How does a binder hold a surface that is both greasy and charged? This site on a YdhG-like domain-containing protein from Bacteroidota mixes tryptophans and methionines with lysines and an arginine, so a partner has to cover hydrophobic side chains without stranding charges away from water.

The target sequence: MEALENYYLNKTEPNQSCLLALRSIILNQDKDINETQKWGMPCFCYKKKIFCYLWTNKKTNEPYILMVEGKLLDFPELEEGDRKKMKVLKVNPNQDLPIKTIETILQKALEFYRI

The starting binder, a nanobody: QVQLVETGGGLVQPGGSLRLSCTASGFDIEDRMMRWVRQAPGKGLEWLSGIMILIDEETYADSVKGRFTISRDNAKNTLYLQMNSLQPDDTAVYFCAAVVDPSDSIFSRYGGRTYWGQGTQVTVSS

The predicted pose of the binder on its target:
Amino acid sequence: MEALENYYLNKTEPNQSCLLALRSIILNQDKDINETQKWGMPCFCYKKKIFCYLWTNKKTNEPYILMVEGKLLDFPELEEGDRKKMKVLKVNPNQDLPIKTIETILQKALEFYRI
Amino acid sequence: QVQLVETGGGLVQPGGSLRLSCTASGFDIEDRMMRWVRQAPGKGLEWLSGIMILIDEETYADSVKGRFTISRDNAKNTLYLQMNSLQPDDTAVYFCAAVVDPSDSIFSRYGGRTYWGQGTQVTVSS
């Protein structure tokens, strides 16, 4: 079993289903998005450029998408924290996914990669 | 171009504290895995702590857990190591290091998996 698949399959519910759904949502945004692994994290690239990461906050046990070009995005759902470039989209695994919101953010971000 | 510069070393009495700084130039630490490593006189390299800055996850060697704290300031492009309860066997040269991603064009000519700073001396002596 590949190391990337092991990340997903070793999660307990509800996080496993949430992360797999997020993985599918991200991959479906553009045919030029591909998945690799960096530092043990699912890493999604638009062609050759890193677009986002998918992770679980170990302190809160909450899934999130880490947007690499977050500074270019102005959405209330995105949290900057102490980062100067990247922003976090937290996802509550105990609720229906806000798919439309997630896709809107992802598509806006892709506009900066397609230039 | 690419540079890591450690500062904050020096002479301290047993039980004392020091804060080491590592300032990066030529790249941003925000999307890196960064480490602190030391080399005591006549000994090999000892990994102390690492941080995946982009996900804010820290790890520590058992020998320093509870005494040392890794942190960073992304705006200053600086990594820190707070060292408390220092003892004579903490005497070493302390290095900051950036873990190199094979796809990273900034580091491509170095060929290695780790880029090292110059080191700063810490001496714990009564």

Nothing here is measured in a lab: structures and outcomes alike are computer predictions. Numbering runs sequentially along each chain, not by an antibody scheme. Each variant is compared with the parent sequence, the best design up to that point.

## Arginine at 57

Would Glu57Arg hurt the binder's grip? Yes, it is predicted to weaken binding. In CDR2, Glu57 hydrogen-bonds to target Trp55 and forms a salt bridge with target Lys58. With arginine, no reliable pose emerges, plausibly because both partners lose their carboxylate.

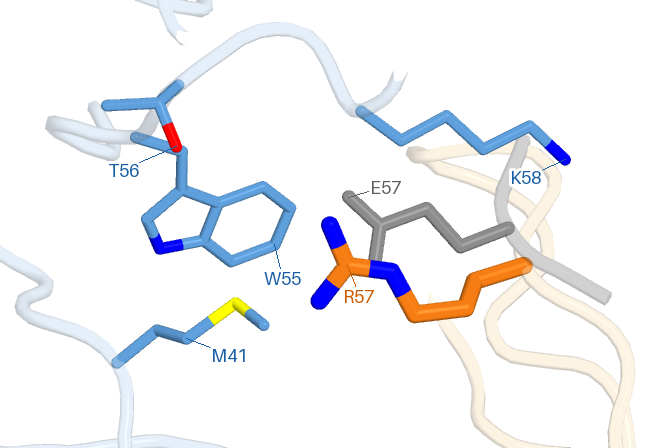
Glu57Arg, with the old side chain gray, the new one orange, and target Met41, Trp55 and Lys58 blue. These views use one predicted model apiece and draw its polar contacts as dashes; the text goes by what most predictions agree on, which may be fewer bonds.

## Glutamate at 102

Would ordering Pro102Glu give you a better binder? Yes, by prediction. The CDR3 proline makes no steady contact, whereas glutamate lies against target Lys38 and Trp39 and forms a backbone-to-backbone hydrogen bond with the latter. Binder Ile106 also reaches that tryptophan. Removing proline's ring may free the backbone to fit. This becomes the parent sequence.

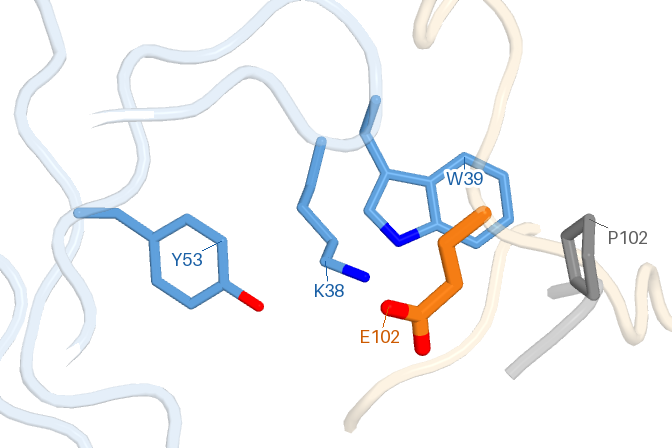
Pro102Glu near target Lys38, Trp39 and Tyr53, with the old binder laid onto the new pose.

## Positions 57 and 104

How would Glu57Thr/Asp104Trp change the interaction? It is expected to weaken it greatly. In the parent sequence, Glu57 holds target Trp55 and Lys58, while Asp104 grazes target Trp39 and Gly40. The variant cannot be placed with confidence, and the swaps' effects cannot be separated.

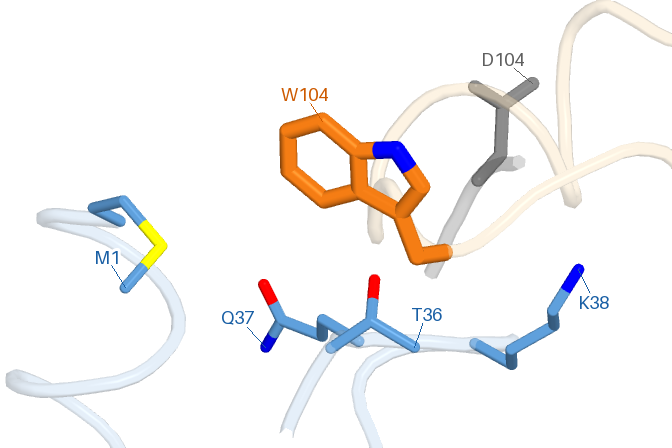
Asp104Trp near target Thr36, Gln37 and Lys38, with the variant laid onto the earlier pose.

## Valine at 57

What does Glu57Val do to affinity? It sharply lowers the predicted affinity, leaving no dependable pose. Valine cannot accept a hydrogen bond from target Trp55 or complement the charge of target Lys58, which probably explains the loss.

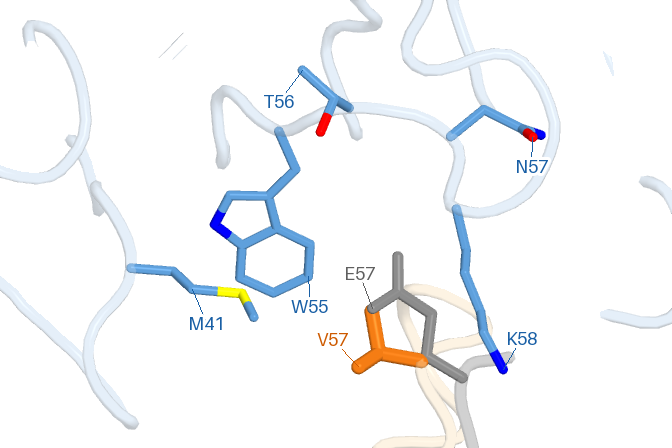
Glu57Val beside target Trp55, Thr56 and Lys58.

## Aspartate at 102

Would the binder bind better or worse after Glu102Asp? Neither; modelled binding is similar. The shorter acid still touches target Trp39 but loses the backbone hydrogen bond and the contact with target Lys38. Binder Met33 also leaves the tryptophan. These losses seem tolerable, though Glu102 stays.

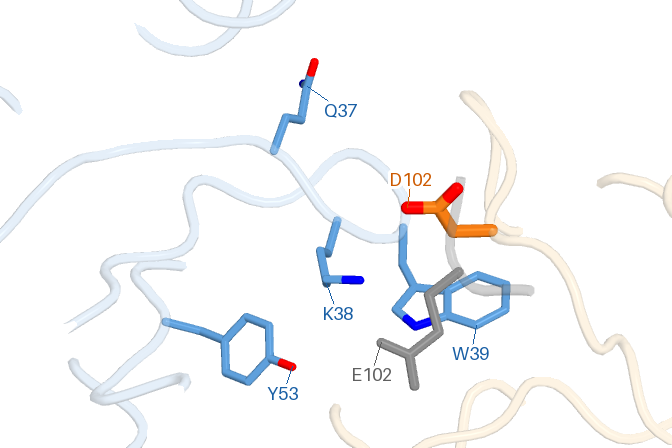
Glu102Asp beside target Lys38 and Trp39.

## Phenylalanine at 55

Does Ile55Phe make the binder stickier? No, far less sticky in the prediction. Ile55, in CDR2, nestles against target Met41 and Trp55. Phenylalanine yields no trustworthy pose, suggesting that its broad ring fits poorly here.

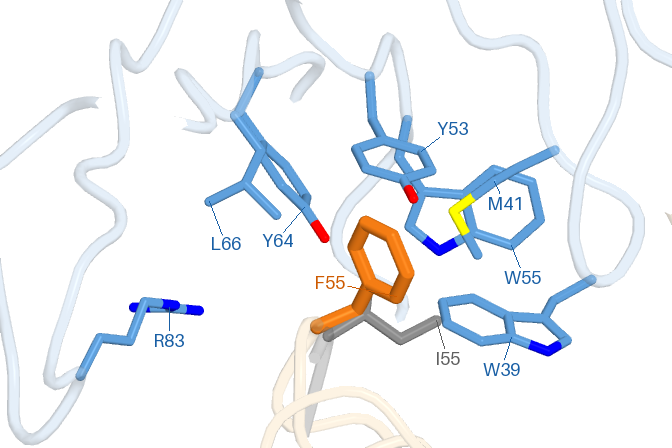
Ile55Phe among target Met41, Tyr53, Trp55 and Leu66.

## Methionine at 54

Would Leu54Met hurt the grip? No, it is predicted to improve it. Both CDR2 residues rest on target Tyr53, Leu66 and Met86, with a backbone hydrogen bond to target Arg83. The unchanged contacts do not explain the gain, though flexible methionine may fit more comfortably. Met54 is carried forward.

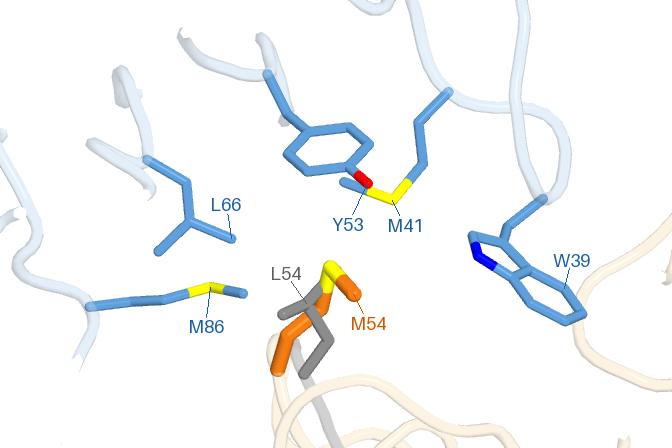
Leu54Met among target Tyr53, Leu66 and Met86.

## Leucine at 52

Would ordering Met52Leu give you a better binder? No, the prediction is for an equivalent one. Either hydrophobic side chain covers target Trp39 from CDR2, apparently about equally well. The parent sequence keeps Met52.

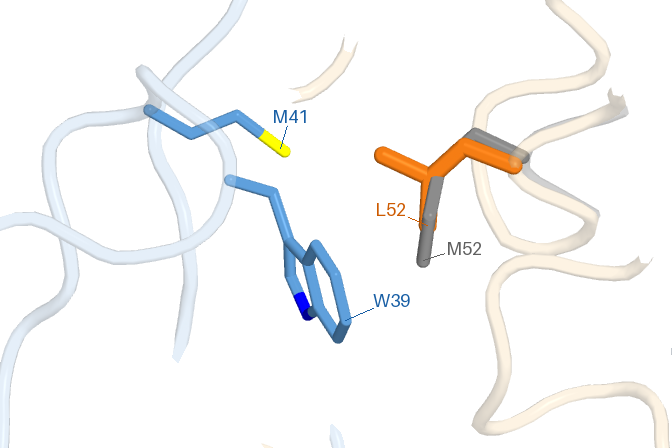
Met52Leu beside target Trp39 and Met41.

## Serine at 31

How would Asp31Ser change the interaction? Little change is expected. In CDR1, a salt bridge to target Lys85 gives way to glancing contacts with target Trp39 and Met86, while binder Glu30 replaces Asp28 in leaning on target Lys84. The bridge looks dispensable, but Asp31 remains.

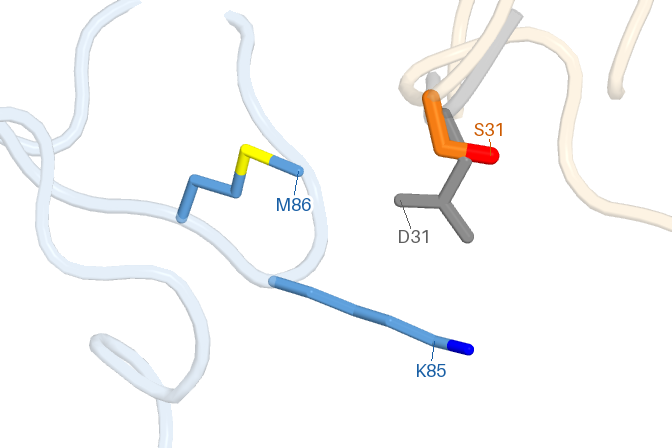
Asp31Ser beside target Lys85 and Met86.

## Valine at 55

What does Ile55Val do to affinity? Nothing meaningful; computed affinity holds steady. Valine is one carbon smaller yet still meets target Met41 and Trp55, so a compact branched side chain seems sufficient. Ile55 is retained.

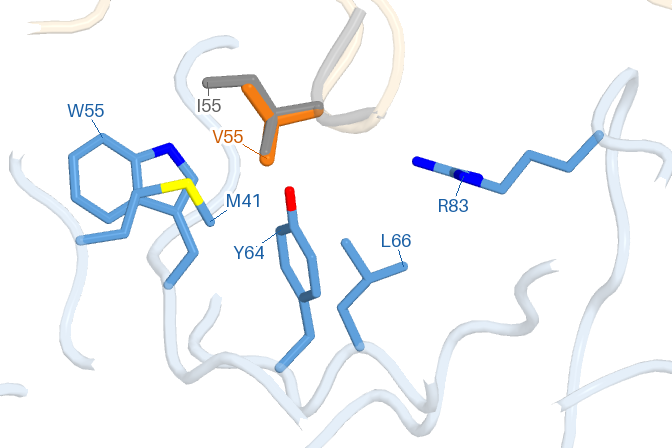
Ile55Val beside target Met41 and Trp55.

## Positions 30 and 99

Would binding be better or worse after Glu30Gly/Val99Leu? Far worse, by prediction. Glu30, in CDR1, lies along target Arg83 and hydrogen-bonds to the backbone of target Lys84, Lys85 and Met86; glycine keeps none of this. The pose shifts, binder Asp28 and Asp31 lose their bridges to target Lys85, and binder Met54 leaves target Tyr53. Leu99 touches target Trp39 as valine does, so suspicion falls on the glycine, although neither swap is isolated.

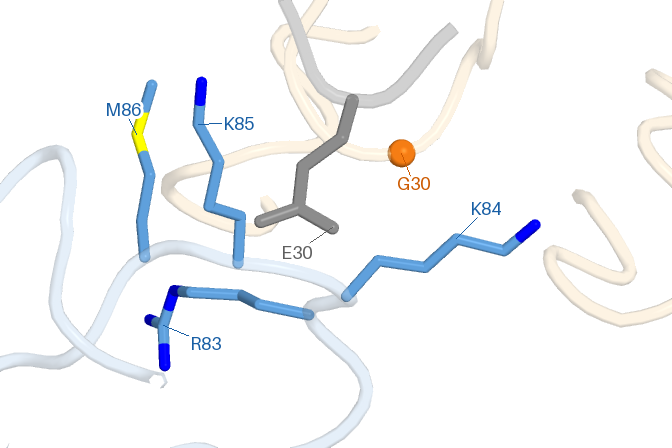
Glu30Gly beside target Arg83, Lys84, Lys85 and Met86.

## Isoleucine at 30

Does Glu30Ile make the binder stickier? No, it is modelled as less sticky. Isoleucine still touches target Arg83, but its side chain cannot hydrogen-bond to the loop's backbone. Binder Asp28 and Asp31 also lose their bridges to target Lys85, suggesting that Glu30 positions its neighbours.

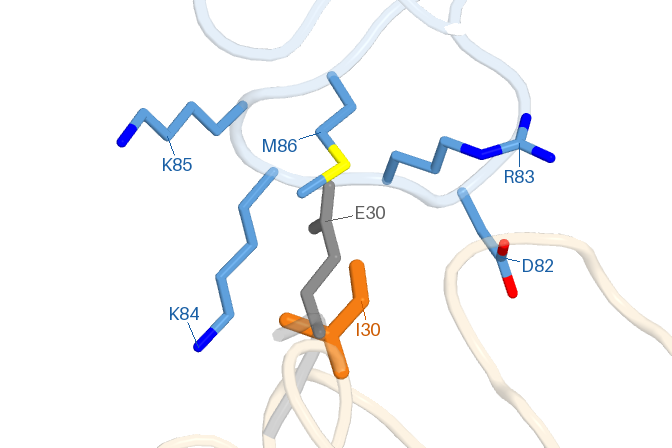
Glu30Ile beside the target loop from Asp82 to Met86.

## Positions 28 and 57

Would Asp28Gly/Glu57Leu hurt the grip? Yes, predicted binding weakens greatly, with no convincing pose. The swaps remove one acid that pairs with target Lys84 and Lys85 and another that engages target Trp55 and Lys58. This agrees with the other losses at binder position 57, but Asp28's share is unknown.

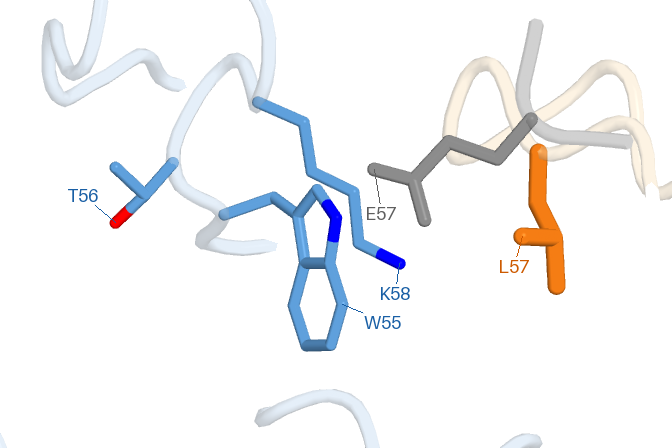
Glu57Leu near target Trp55, Thr56 and Lys58, with the variant laid onto the earlier pose.

## Tyrosine at 99

Would ordering Val99Tyr give you a better binder? No, a worse one is predicted. Val99, in CDR3, sits against target Trp39, whereas tyrosine finds no steady partner. Binder Glu102 also loses that tryptophan, although binder Met54 gains it. The ring is probably too bulky for valine's place.

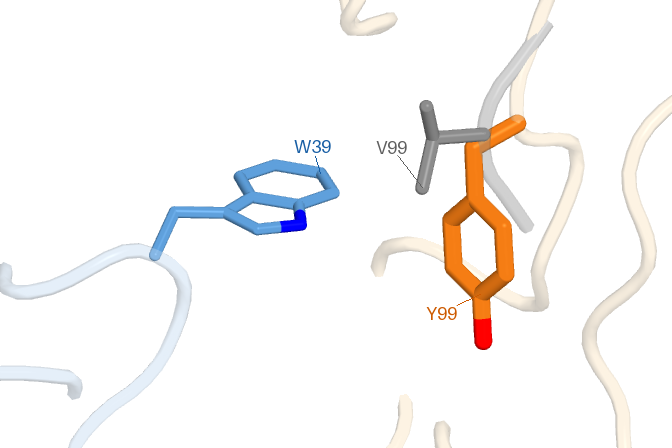
Val99Tyr beside target Trp39.

## Tryptophan at 107

How would Phe107Trp change the interaction? It likely wouldn't, according to the prediction. Neither ring makes lasting contact with the target from this CDR3 position, and the parent sequence stands.

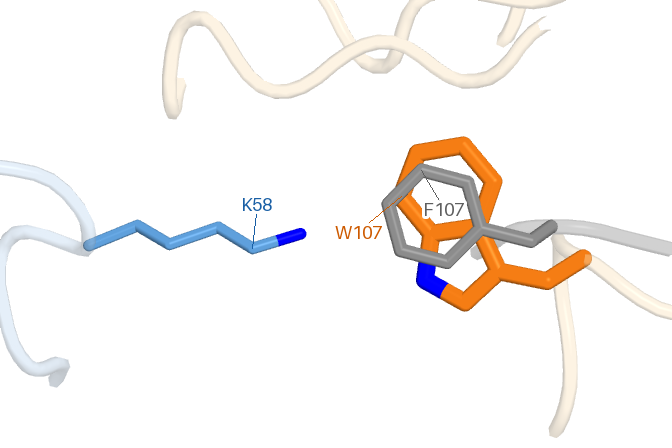
Phe107Trp with target Lys58.

## Phenylalanine at 55, beside Met54

What does Ile55Phe do to affinity now that binder residue 54 is methionine? It lowers the predicted affinity. The ring keeps target Trp55 and trades target Met41 for Trp39, Tyr53 and Leu66, while binder Glu30 loses its hydrogen bond to the backbone of target Met86. Making room for the ring may cost more than its extra contacts return.

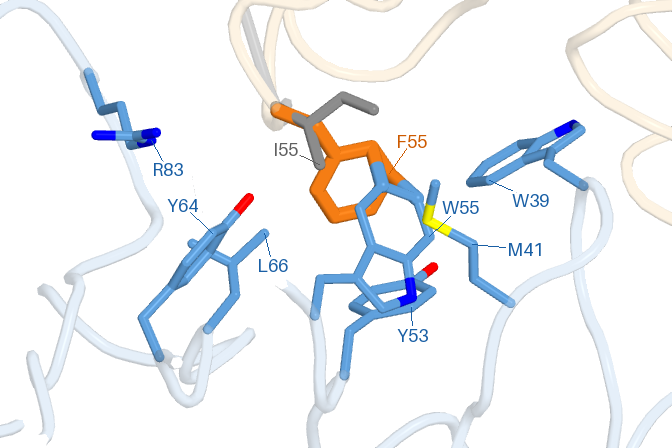
Ile55Phe among target Trp39, Met41, Tyr53, Trp55 and Leu66.

## Valine at 104

Would the binder bind better or worse after Asp104Val? Better, as modelled. Aspartate only brushes target Gly40, and valine adds just a light touch on target Trp39. However, binder Glu102 and Ile106 both gain backbone-to-backbone hydrogen bonds with that tryptophan, so the benefit may come from how CDR3 settles. Val104 joins the parent sequence.

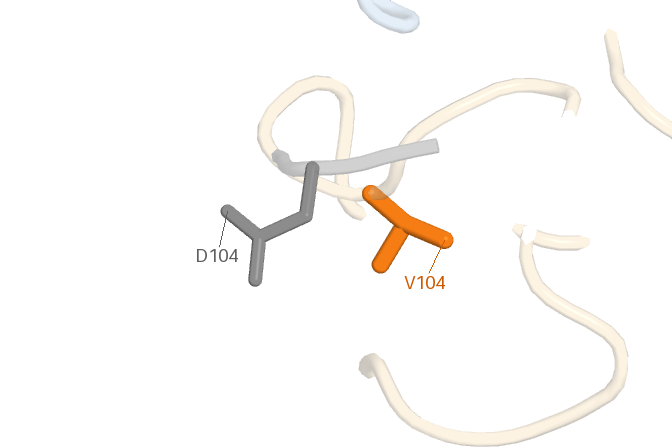
Asp104Val, with no target residue close enough to be drawn.

## Positions 33 and 52

Does Met33Leu/Met52Leu make the binder stickier? Yes, it is predicted to, and both swaps are kept. Both positions contact target Trp39 before and after. Binder Val104 now presses on that ring, while binder Ile106 lets go of target Trp39 and Trp55. Met52Leu alone is neutral in an earlier parent sequence, which hints at Leu33 in CDR1 or at the combination, but the contacts do not settle the cause.

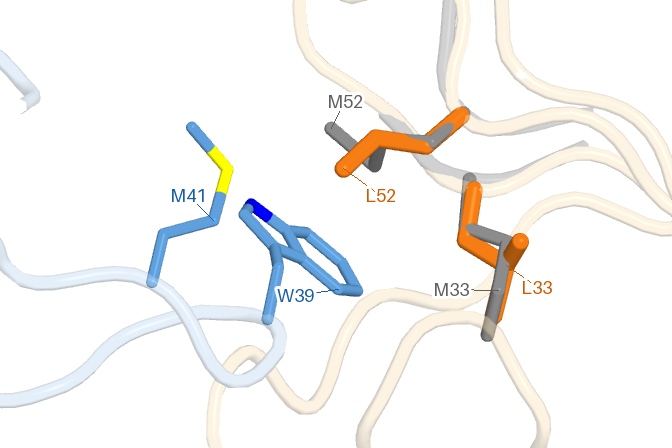
Met33Leu/Met52Leu beside target Trp39 and Met41.

## What the predictions favor

The best design overall carries Met33Leu/Met52Leu/Leu54Met/Pro102Glu/Asp104Val. It ranks far above the start, with a confidently predicted interface.

Its sequence: QVQLVETGGGLVQPGGSLRLSCTASGFDIEDRLMRWVRQAPGKGLEWLSGILIMIDEETYADSVKGRFTISRDNAKNTLYLQMNSLQPDDTAVYFCAAVVDESVSIFSRYGGRTYWGQGTQVTVSS

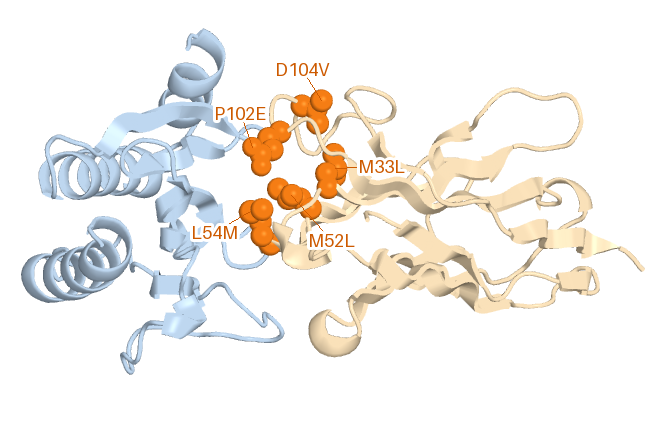
The final complex, with the target pale blue, the binder pale orange, and side chains that differ from the start as orange spheres.

The predictions favor a hydrophobic centre built from aliphatic side chains. Binder Leu33, Leu52, Val99 and Val104 surround target Trp39. Methionine at binder position 54 covers target Tyr53, Leu66 and Met86, and isoleucine or valine at 55 suits target Met41 and Trp55.

Around that centre, they favor acids. Binder Glu30 holds the backbone of target residues 84 to 86, binder Glu57 engages target Trp55 and Lys58, and either glutamate or aspartate serves at binder position 102. Binder Asp28 and Asp31 pair with the target loop's lysines, though serine is tolerated at 31. Framework Arg72 and Asn74 contact target Asp82, but their importance is untested.

For predicted binding, avoid replacing the binder's Glu30 or Glu57, leaving proline at 102, or putting an aromatic ring at 55 or 99.